Single swaps in a minibinder against acyl carrier protein

The target is an acyl carrier protein from Actinomycetes.

Target sequence: MTMNIEISPAELEAWLIDRVAGYLRLDAQEVDPQAPFSDLGLDSVYALTLAGDIEDALGIDVEPTLAWDYPTISALSDGLMALVRAAKEAA

Starting binder sequence: PSAKEIAAARLKRYEEKVFKEFYELERLKKAGLGSPEEVKRRKREFKAKFEAIIAERHAIAAQ

Here is the predicted structure of the unmutated complex.
């Protein structure tokens, strides 16, 4: 079941927090959306899993290097909103 | 080394193998080789492997 493409920035950030918290077995409140993924303990396996979850949820193709281009949850949320917006406009 | 440490080391080697295979698929995709349908199926298979690795990390940690 894909996420609604009309998702708000706040909803997307909350979703990302929840995914990362699940991967790391943290409460969502323990996940700082401003912390670099490396500081949270996310490595390449987690980054690739997250990229796949994002593709499934948003119906867009994302590069496997996404976490290096957007190294915090907050930055990634903003980048994804821009990618979704661009994909809608190109259609 | 403990049984937990042995399991973690084996998992780490498997992770590296899966990552190398995934990177090879990405190279083929960029070269235009393989059908889009086959690439998408292979990516789903890799995603399942990554999820299994994460689950096994949790199982080892709970030992």
């Amino acid at each position: 079941m894909t996420m609604n493409i009309e998702i708000s920035p706040a909803e997307l950030e909350a979703w990302l927090i929840d995914r990362v918290a699940g991967y790391l077995r943290l409460d969502a409140q323990e996940v700082d959306p401003q912390a670099p993924f490396s500081d949270l303990g996310l490595d390449s396996v987690y980054a690739l899993t997250l990229a796949g979850d994002i593709e499934d949820a948003l119906g867009i193709d994302v590069e496997p290097t996404l976490a290096w281009d957007y190294p915090t949850i907050s930055a990634l949320s903003d980048g994804l909103m821009a990618l979704v917006r661009a994909a809608k406009e190109a259609a | 080394p403990s049984a937990k440490e042995i399991a973690a080391a084996r998992l780490k080697r498997y992770e590296e193998k899966v990552f190398k295979e995934f990177y090879e698929l990405e190279r083929l995709k960029k070269a235009g080789l393989g059908s889009p349908e086959e690439v998408k199926r292979r990516k789903r298979e890799f995603k399942a492997k990554f999820e299994a690795i994460i689950a096994e990390r949790h199982a080892i940690a709970a030992q």

However plausible, the structures and binding effects described here are all computed predictions, not measurements.

The first mutant carries K30M in helix 1 of the binder, where Lys30 only grazes the target's Glu63. The swap is predicted to be neutral, and the starting sequence remains the working design. Met30 makes no lasting contact with the target, and the lysine probably contributes too little to be missed.

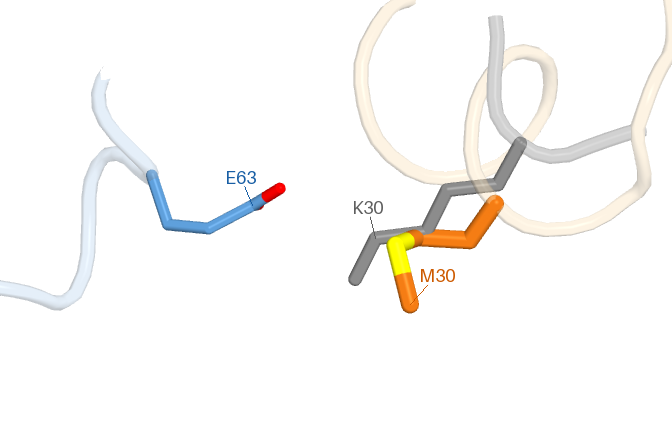
K30M beside target Glu63, with the old side chain in gray, the new one in orange and target residues in blue. In every panel, a dashed line is a polar contact in that particular model; the description keeps to bonds found in a majority of the models.

H58E, in helix 2, replaces a histidine that hydrogen-bonds to the backbone of target Tyr23 and rests against target Arg25. Predicted binding is weaker, so His58 stays. The mutant cannot be placed reliably on the target, but glutamate would normally be unable to donate a hydrogen bond as histidine can, which may matter here.

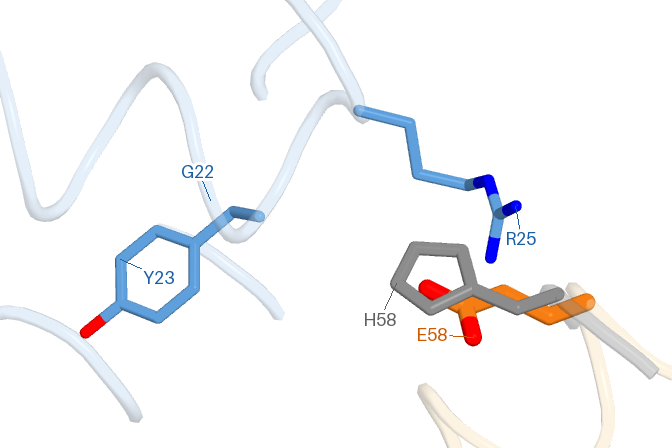
H58E with target Gly22, Tyr23 and Arg25.

F19W enlarges a helix 1 ring that lies against the target's Ser44 and Leu48. Predicted affinity falls, and the swap is dropped. No dependable bound structure emerges. One possibility is that the indole needs more room than this part of the target helix leaves.

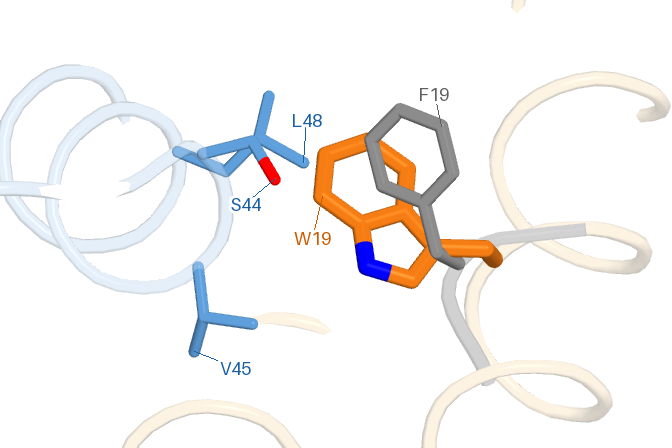
F19W with target Ser44, Val45 and Leu48.

K47H changes a helix 2 lysine that lies over target Gly52 and Asp53 and forms salt bridges with Asp53 and Asp56. The mutant outperforms in silico and becomes the working design. His47 sits against the target's Thr49, Gly52 and Asp53, hydrogen-bonding to the backbone of Thr49 and Asp53 and to the Asp53 side chain. Glycine leaves a shallow opening on a helix surface, and a compact polar ring fitted there appears to be worth more than the salt bridges of a flexible lysine.

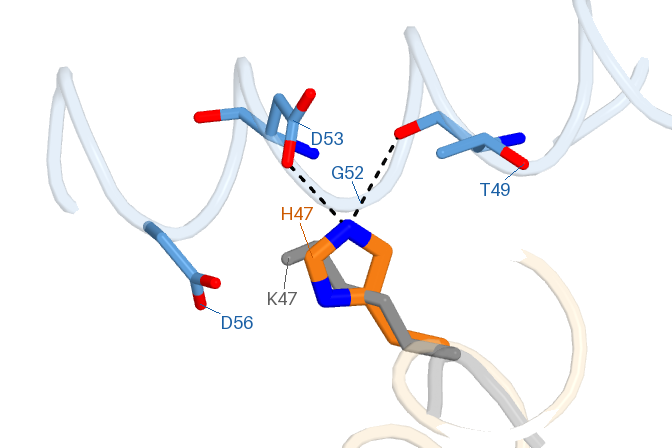
K47H with target Thr49, Gly52, Asp53 and Asp56.

One turn along helix 2, F50W alters the phenylalanine that contacts target Leu48 and Thr49. This mutant is expected to be a much weaker binder than the working design and is set aside. Its position on the target is uncertain. A larger ring near the middle of the interface could hold the helices apart.

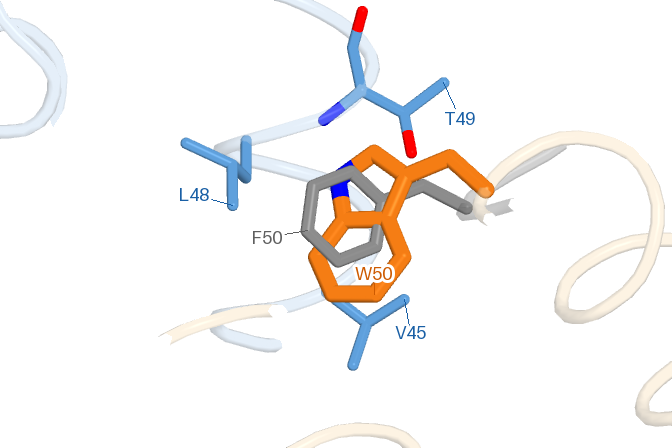
F50W with target Val45, Leu48 and Thr49.

E15V puts a small hydrophobic residue in helix 1, where Glu15 just brushes the target's Val45. Predicted affinity falls sharply, and Glu15 is retained. The mutant has no trustworthy bound arrangement, and the glutamate's faint contact does not explain so large a loss.

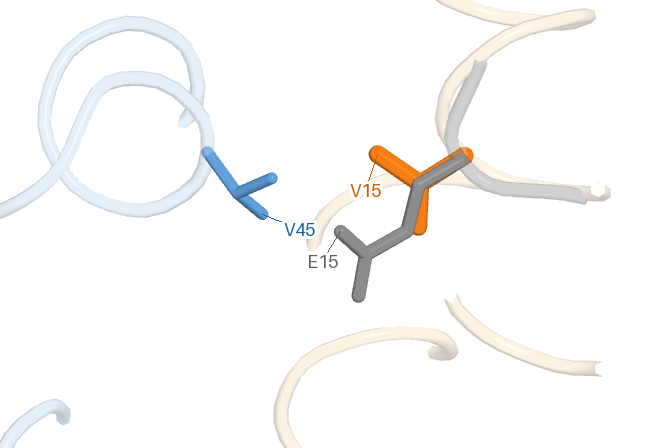
E15V laid onto the earlier design's pose, with target Val45.

E15H gives the same position, at the edge of target Val45, a polar ring. The swap is predicted to be strongly deleterious and is not kept. His15 does settle against Val45, and binder Lys30 gains a salt bridge to target Glu63. However, binder His47 loses its hydrogen bond to the backbone of target Asp53, and binder Arg57 comes away from Val45. Since both replacements fare badly, Glu15 may help indirectly, perhaps by steadying the binder's fold or orientation.

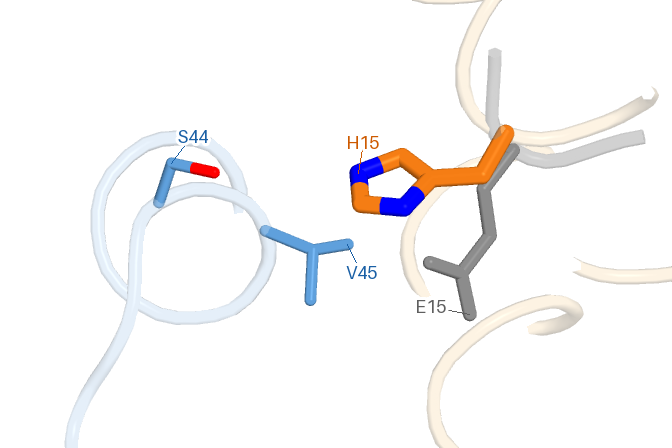
E15H with target Ser44 and Val45.

E51Y replaces a helix 2 glutamate that sits close to the target's Asp53, which is also negative. Predicted binding is much stronger, and the working design is now K47H/E51Y. Tyr51 hydrogen-bonds to target Arg19 and Asp53 while its ring lies against Tyr23, Thr49 and Asp53. The gain probably comes from relieving charge repulsion and covering a partly polar surface with a side chain that can both pack and hydrogen-bond.

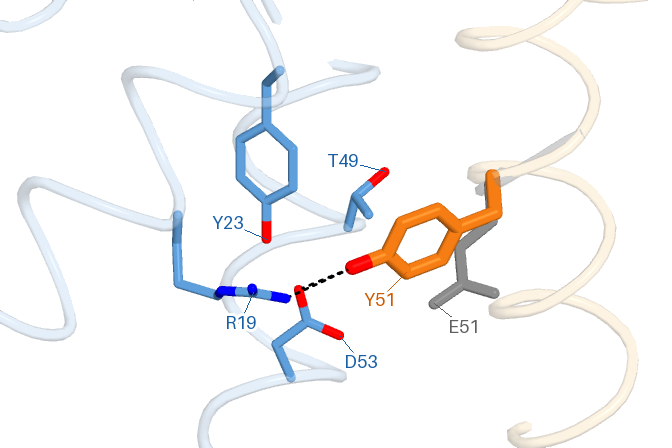
E51Y with target Arg19, Tyr23, Thr49 and Asp53.

F22Q substitutes an amide for the helix 1 ring that touches target Leu48 and Pro64. The mutant underperforms in silico by a wide margin, so Phe22 remains. There is no reliable complex to inspect, but leucine and proline offer a nonpolar surface that glutamine is likely to cover poorly.

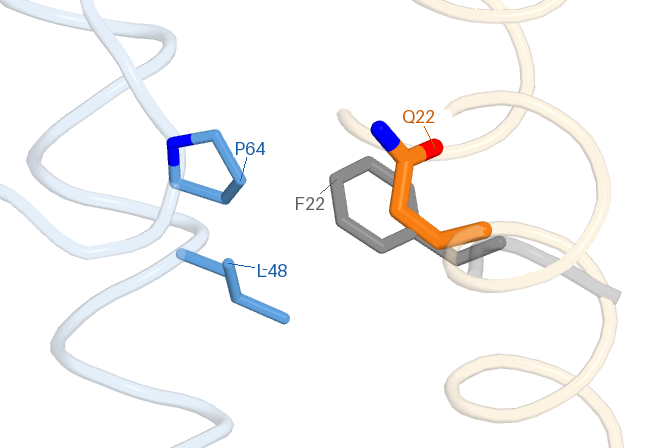
F22Q laid onto the earlier design's pose, with target Leu48 and Pro64.

H58E is next made on the K47H/E51Y background, where His58 still bonds to the backbone of target Tyr23 and leans on Arg25. Predicted affinity falls, and the working design is unchanged. Glu58 forms a salt bridge with target Arg25, but the backbone hydrogen bond is gone and binder Ile54 loses contact with target Tyr23. An ion pair at the rim of the site seems a poor exchange for the histidine's fit.

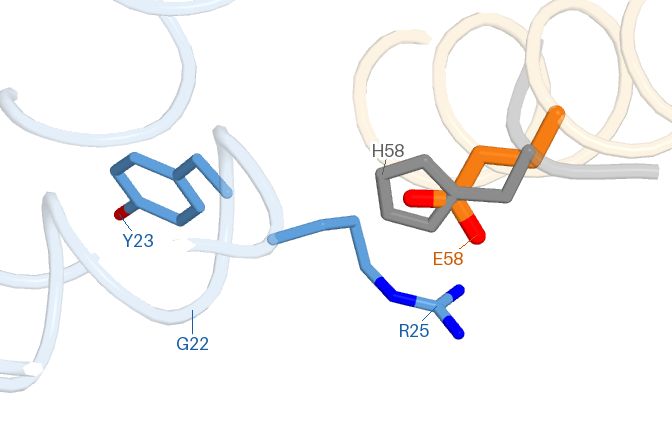
H58E shown near target Gly22, Tyr23 and Arg25.

H47Y puts a longer aromatic residue where His47 packs and hydrogen-bonds across the target's Thr49, Gly52 and Asp53. Predicted binding is far weaker, and His47 stays. Tyr47 keeps only the contact with Gly52, while the binder's Tyr51 and Ile54 both separate from target Tyr23. This suggests that the site suits histidine's size and ring nitrogens, and that aromatic character alone is not enough.

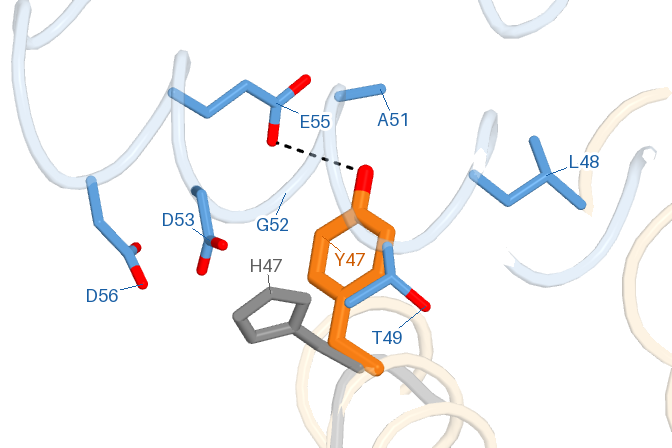
H47Y with target Leu48, Thr49, Ala51, Gly52, Asp53, Glu55 and Asp56.

I53V shortens a helix 2 side chain that rests on target Val45. Predicted affinity is essentially unchanged, and the working design keeps Ile53. Valine still reaches Val45, so the extra carbon of isoleucine looks dispensable.

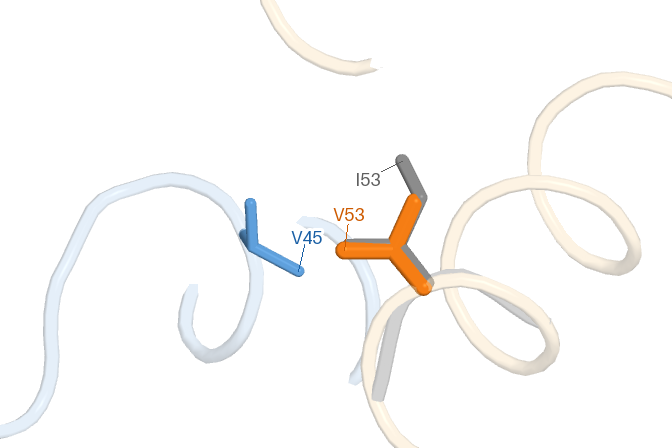
I53V with target Val45.

K30R exchanges one positive residue for another, in a working design where Lys30 is modelled in a salt bridge with target Glu63. The swap is predicted to be neutral and is not carried forward. Arg30 has no persistent partner on the target. Together with K30M, this implies that the contact with Glu63 adds little.

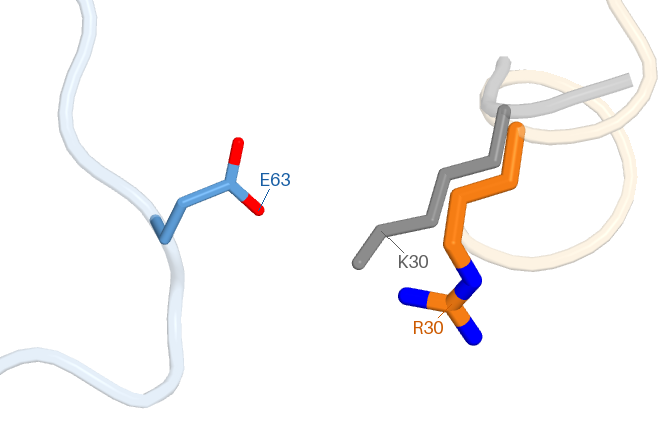
K30R with target Glu63.

F50S places a small polar residue where Phe50 meets the target's Leu48 and Thr49. The mutant is expected to be a weaker binder, and Phe50 is kept. Ser50 still touches both residues and hydrogen-bonds to Thr49, and binder Lys29 gains a salt bridge to target Glu63. Meanwhile, binder Glu26 parts from target Pro64, and binder Ile54 from target Tyr23. Phenylalanine may be about the size this space needs, with serine burying too little surface and tryptophan crowding it.

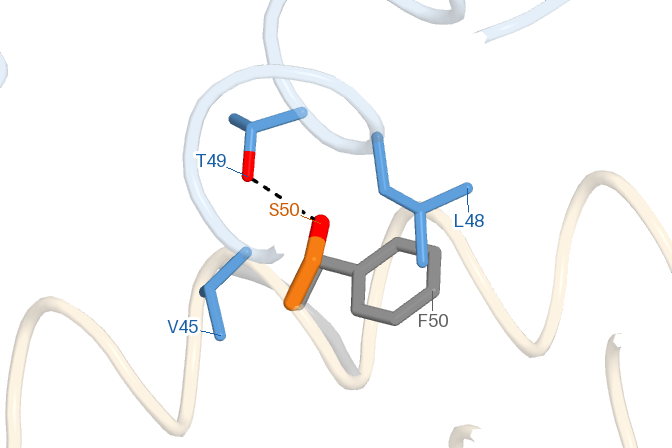
F50S with target Val45, Leu48 and Thr49.

R57Y replaces the helix 2 arginine that forms a salt bridge with target Asp43 and lies alongside Val45. Predicted affinity falls steeply, and the swap is discarded. The mutant finds no well-defined place on the target. Tyrosine cannot supply a positive charge opposite Asp43, which is a likely part of the cost.

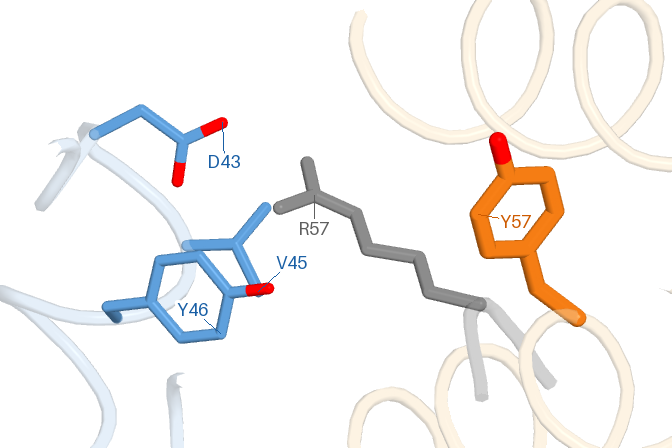
R57Y laid onto the earlier design's pose, with target Asp43, Val45 and Tyr46.

F19L trades a ring for a branched aliphatic chain, where Phe19 now contacts target Ser44, Val45 and Leu48. The swap is predicted to be beneficial, making F19L/K47H/E51Y the working design. Leu19 touches Ser44 and Val45 but no longer Leu48. Target Val45 also gains a contact with binder Phe50 and loses one with binder Ile54. Given that tryptophan does worse than phenylalanine here, a smaller hydrophobic residue may let the neighbouring side chains settle more comfortably.

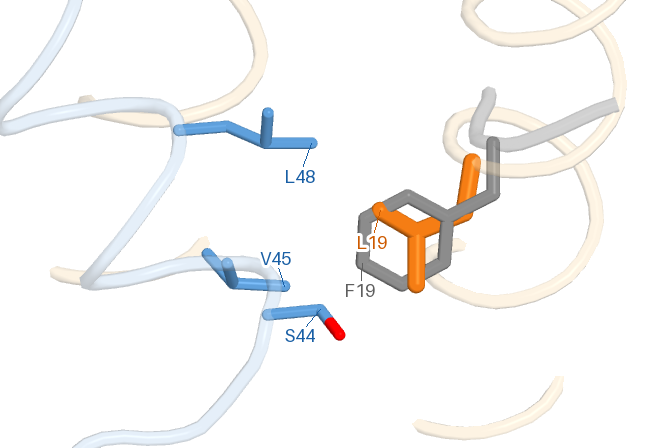
F19L with target Ser44, Val45 and Leu48.

E26D shortens a helix 1 glutamate that touches target Pro64 and lies near the like charge of Glu63. The mutant performs about as well as the working design in silico, and Glu26 stays. Asp26 keeps both the proline contact and the acidic neighbour, which is probably why little changes.

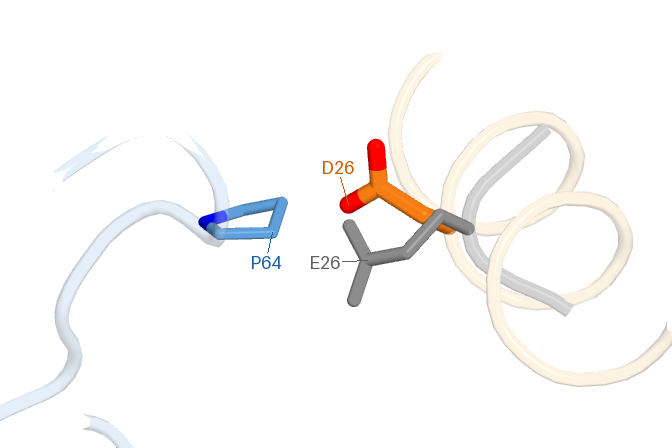
E26D with target Pro64.

I54E introduces a charge in helix 2, where Ile54 fits against the target's Tyr46 and Thr49. Predicted binding is much weaker, and Ile54 is retained. Glu54 contacts target Val45 and Tyr46 but lies close to the negative Asp43. The binder's Lys29 and Lys43 gain salt bridges to target Asp61, its His58 gains a hydrogen bond to target Tyr46, and its Glu15 is no longer near Asp43. Against that, binder Leu19 loses target Ser44 and binder Arg57 loses target Val45. The new polar contacts apparently cannot pay for a carboxylate in a hydrophobic patch beside another acid.

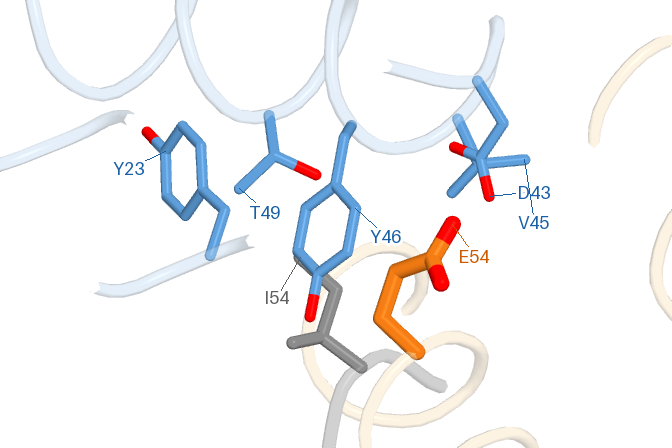
I54E with target Tyr23, Asp43, Val45, Tyr46 and Thr49.

The best design of the series is F19L/K47H/E51Y. It is expected to be a much stronger binder than the starting sequence, and its interface is modelled with confidence.

Final binder sequence: PSAKEIAAARLKRYEEKVLKEFYELERLKKAGLGSPEEVKRRKREFHAKFYAIIAERHAIAAQ

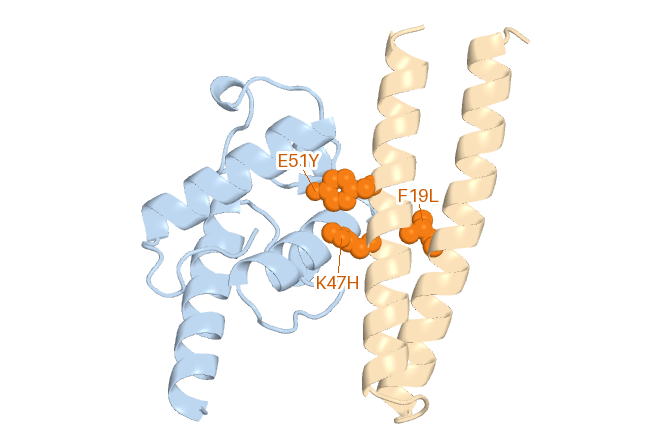
The whole final complex, with the target in pale blue, the binder in pale orange and the side chains that differ from the start as orange spheres.

The predictions favor a binder that covers the target's Val45, Tyr46, Leu48, Thr49 and Pro64 with hydrophobic side chains of well-matched size. On this binder, that means leucine at 19, phenylalanine at 22 and 50, isoleucine at 54, and either isoleucine or valine at 53. Around that core, they favor residues that both pack and make polar contacts: histidine at 47 over target Gly52, tyrosine at 51 reaching target Tyr23 and Asp53, arginine at 57 opposite target Asp43, and histidine at 58 by the backbone of target Tyr23. Glutamate is preferred to valine or histidine at binder position 15, for reasons the contacts leave unclear, while positions 26 and 30 tolerate the swaps tried.

The predictions disfavor oversized rings at binder positions 19, 47 and 50, polar replacements at 22 and 50, tyrosine in place of Arg57, and glutamate at 51, 54 or 58. A new salt bridge or hydrogen bond is no assurance of higher predicted affinity when it comes at the expense of close packing.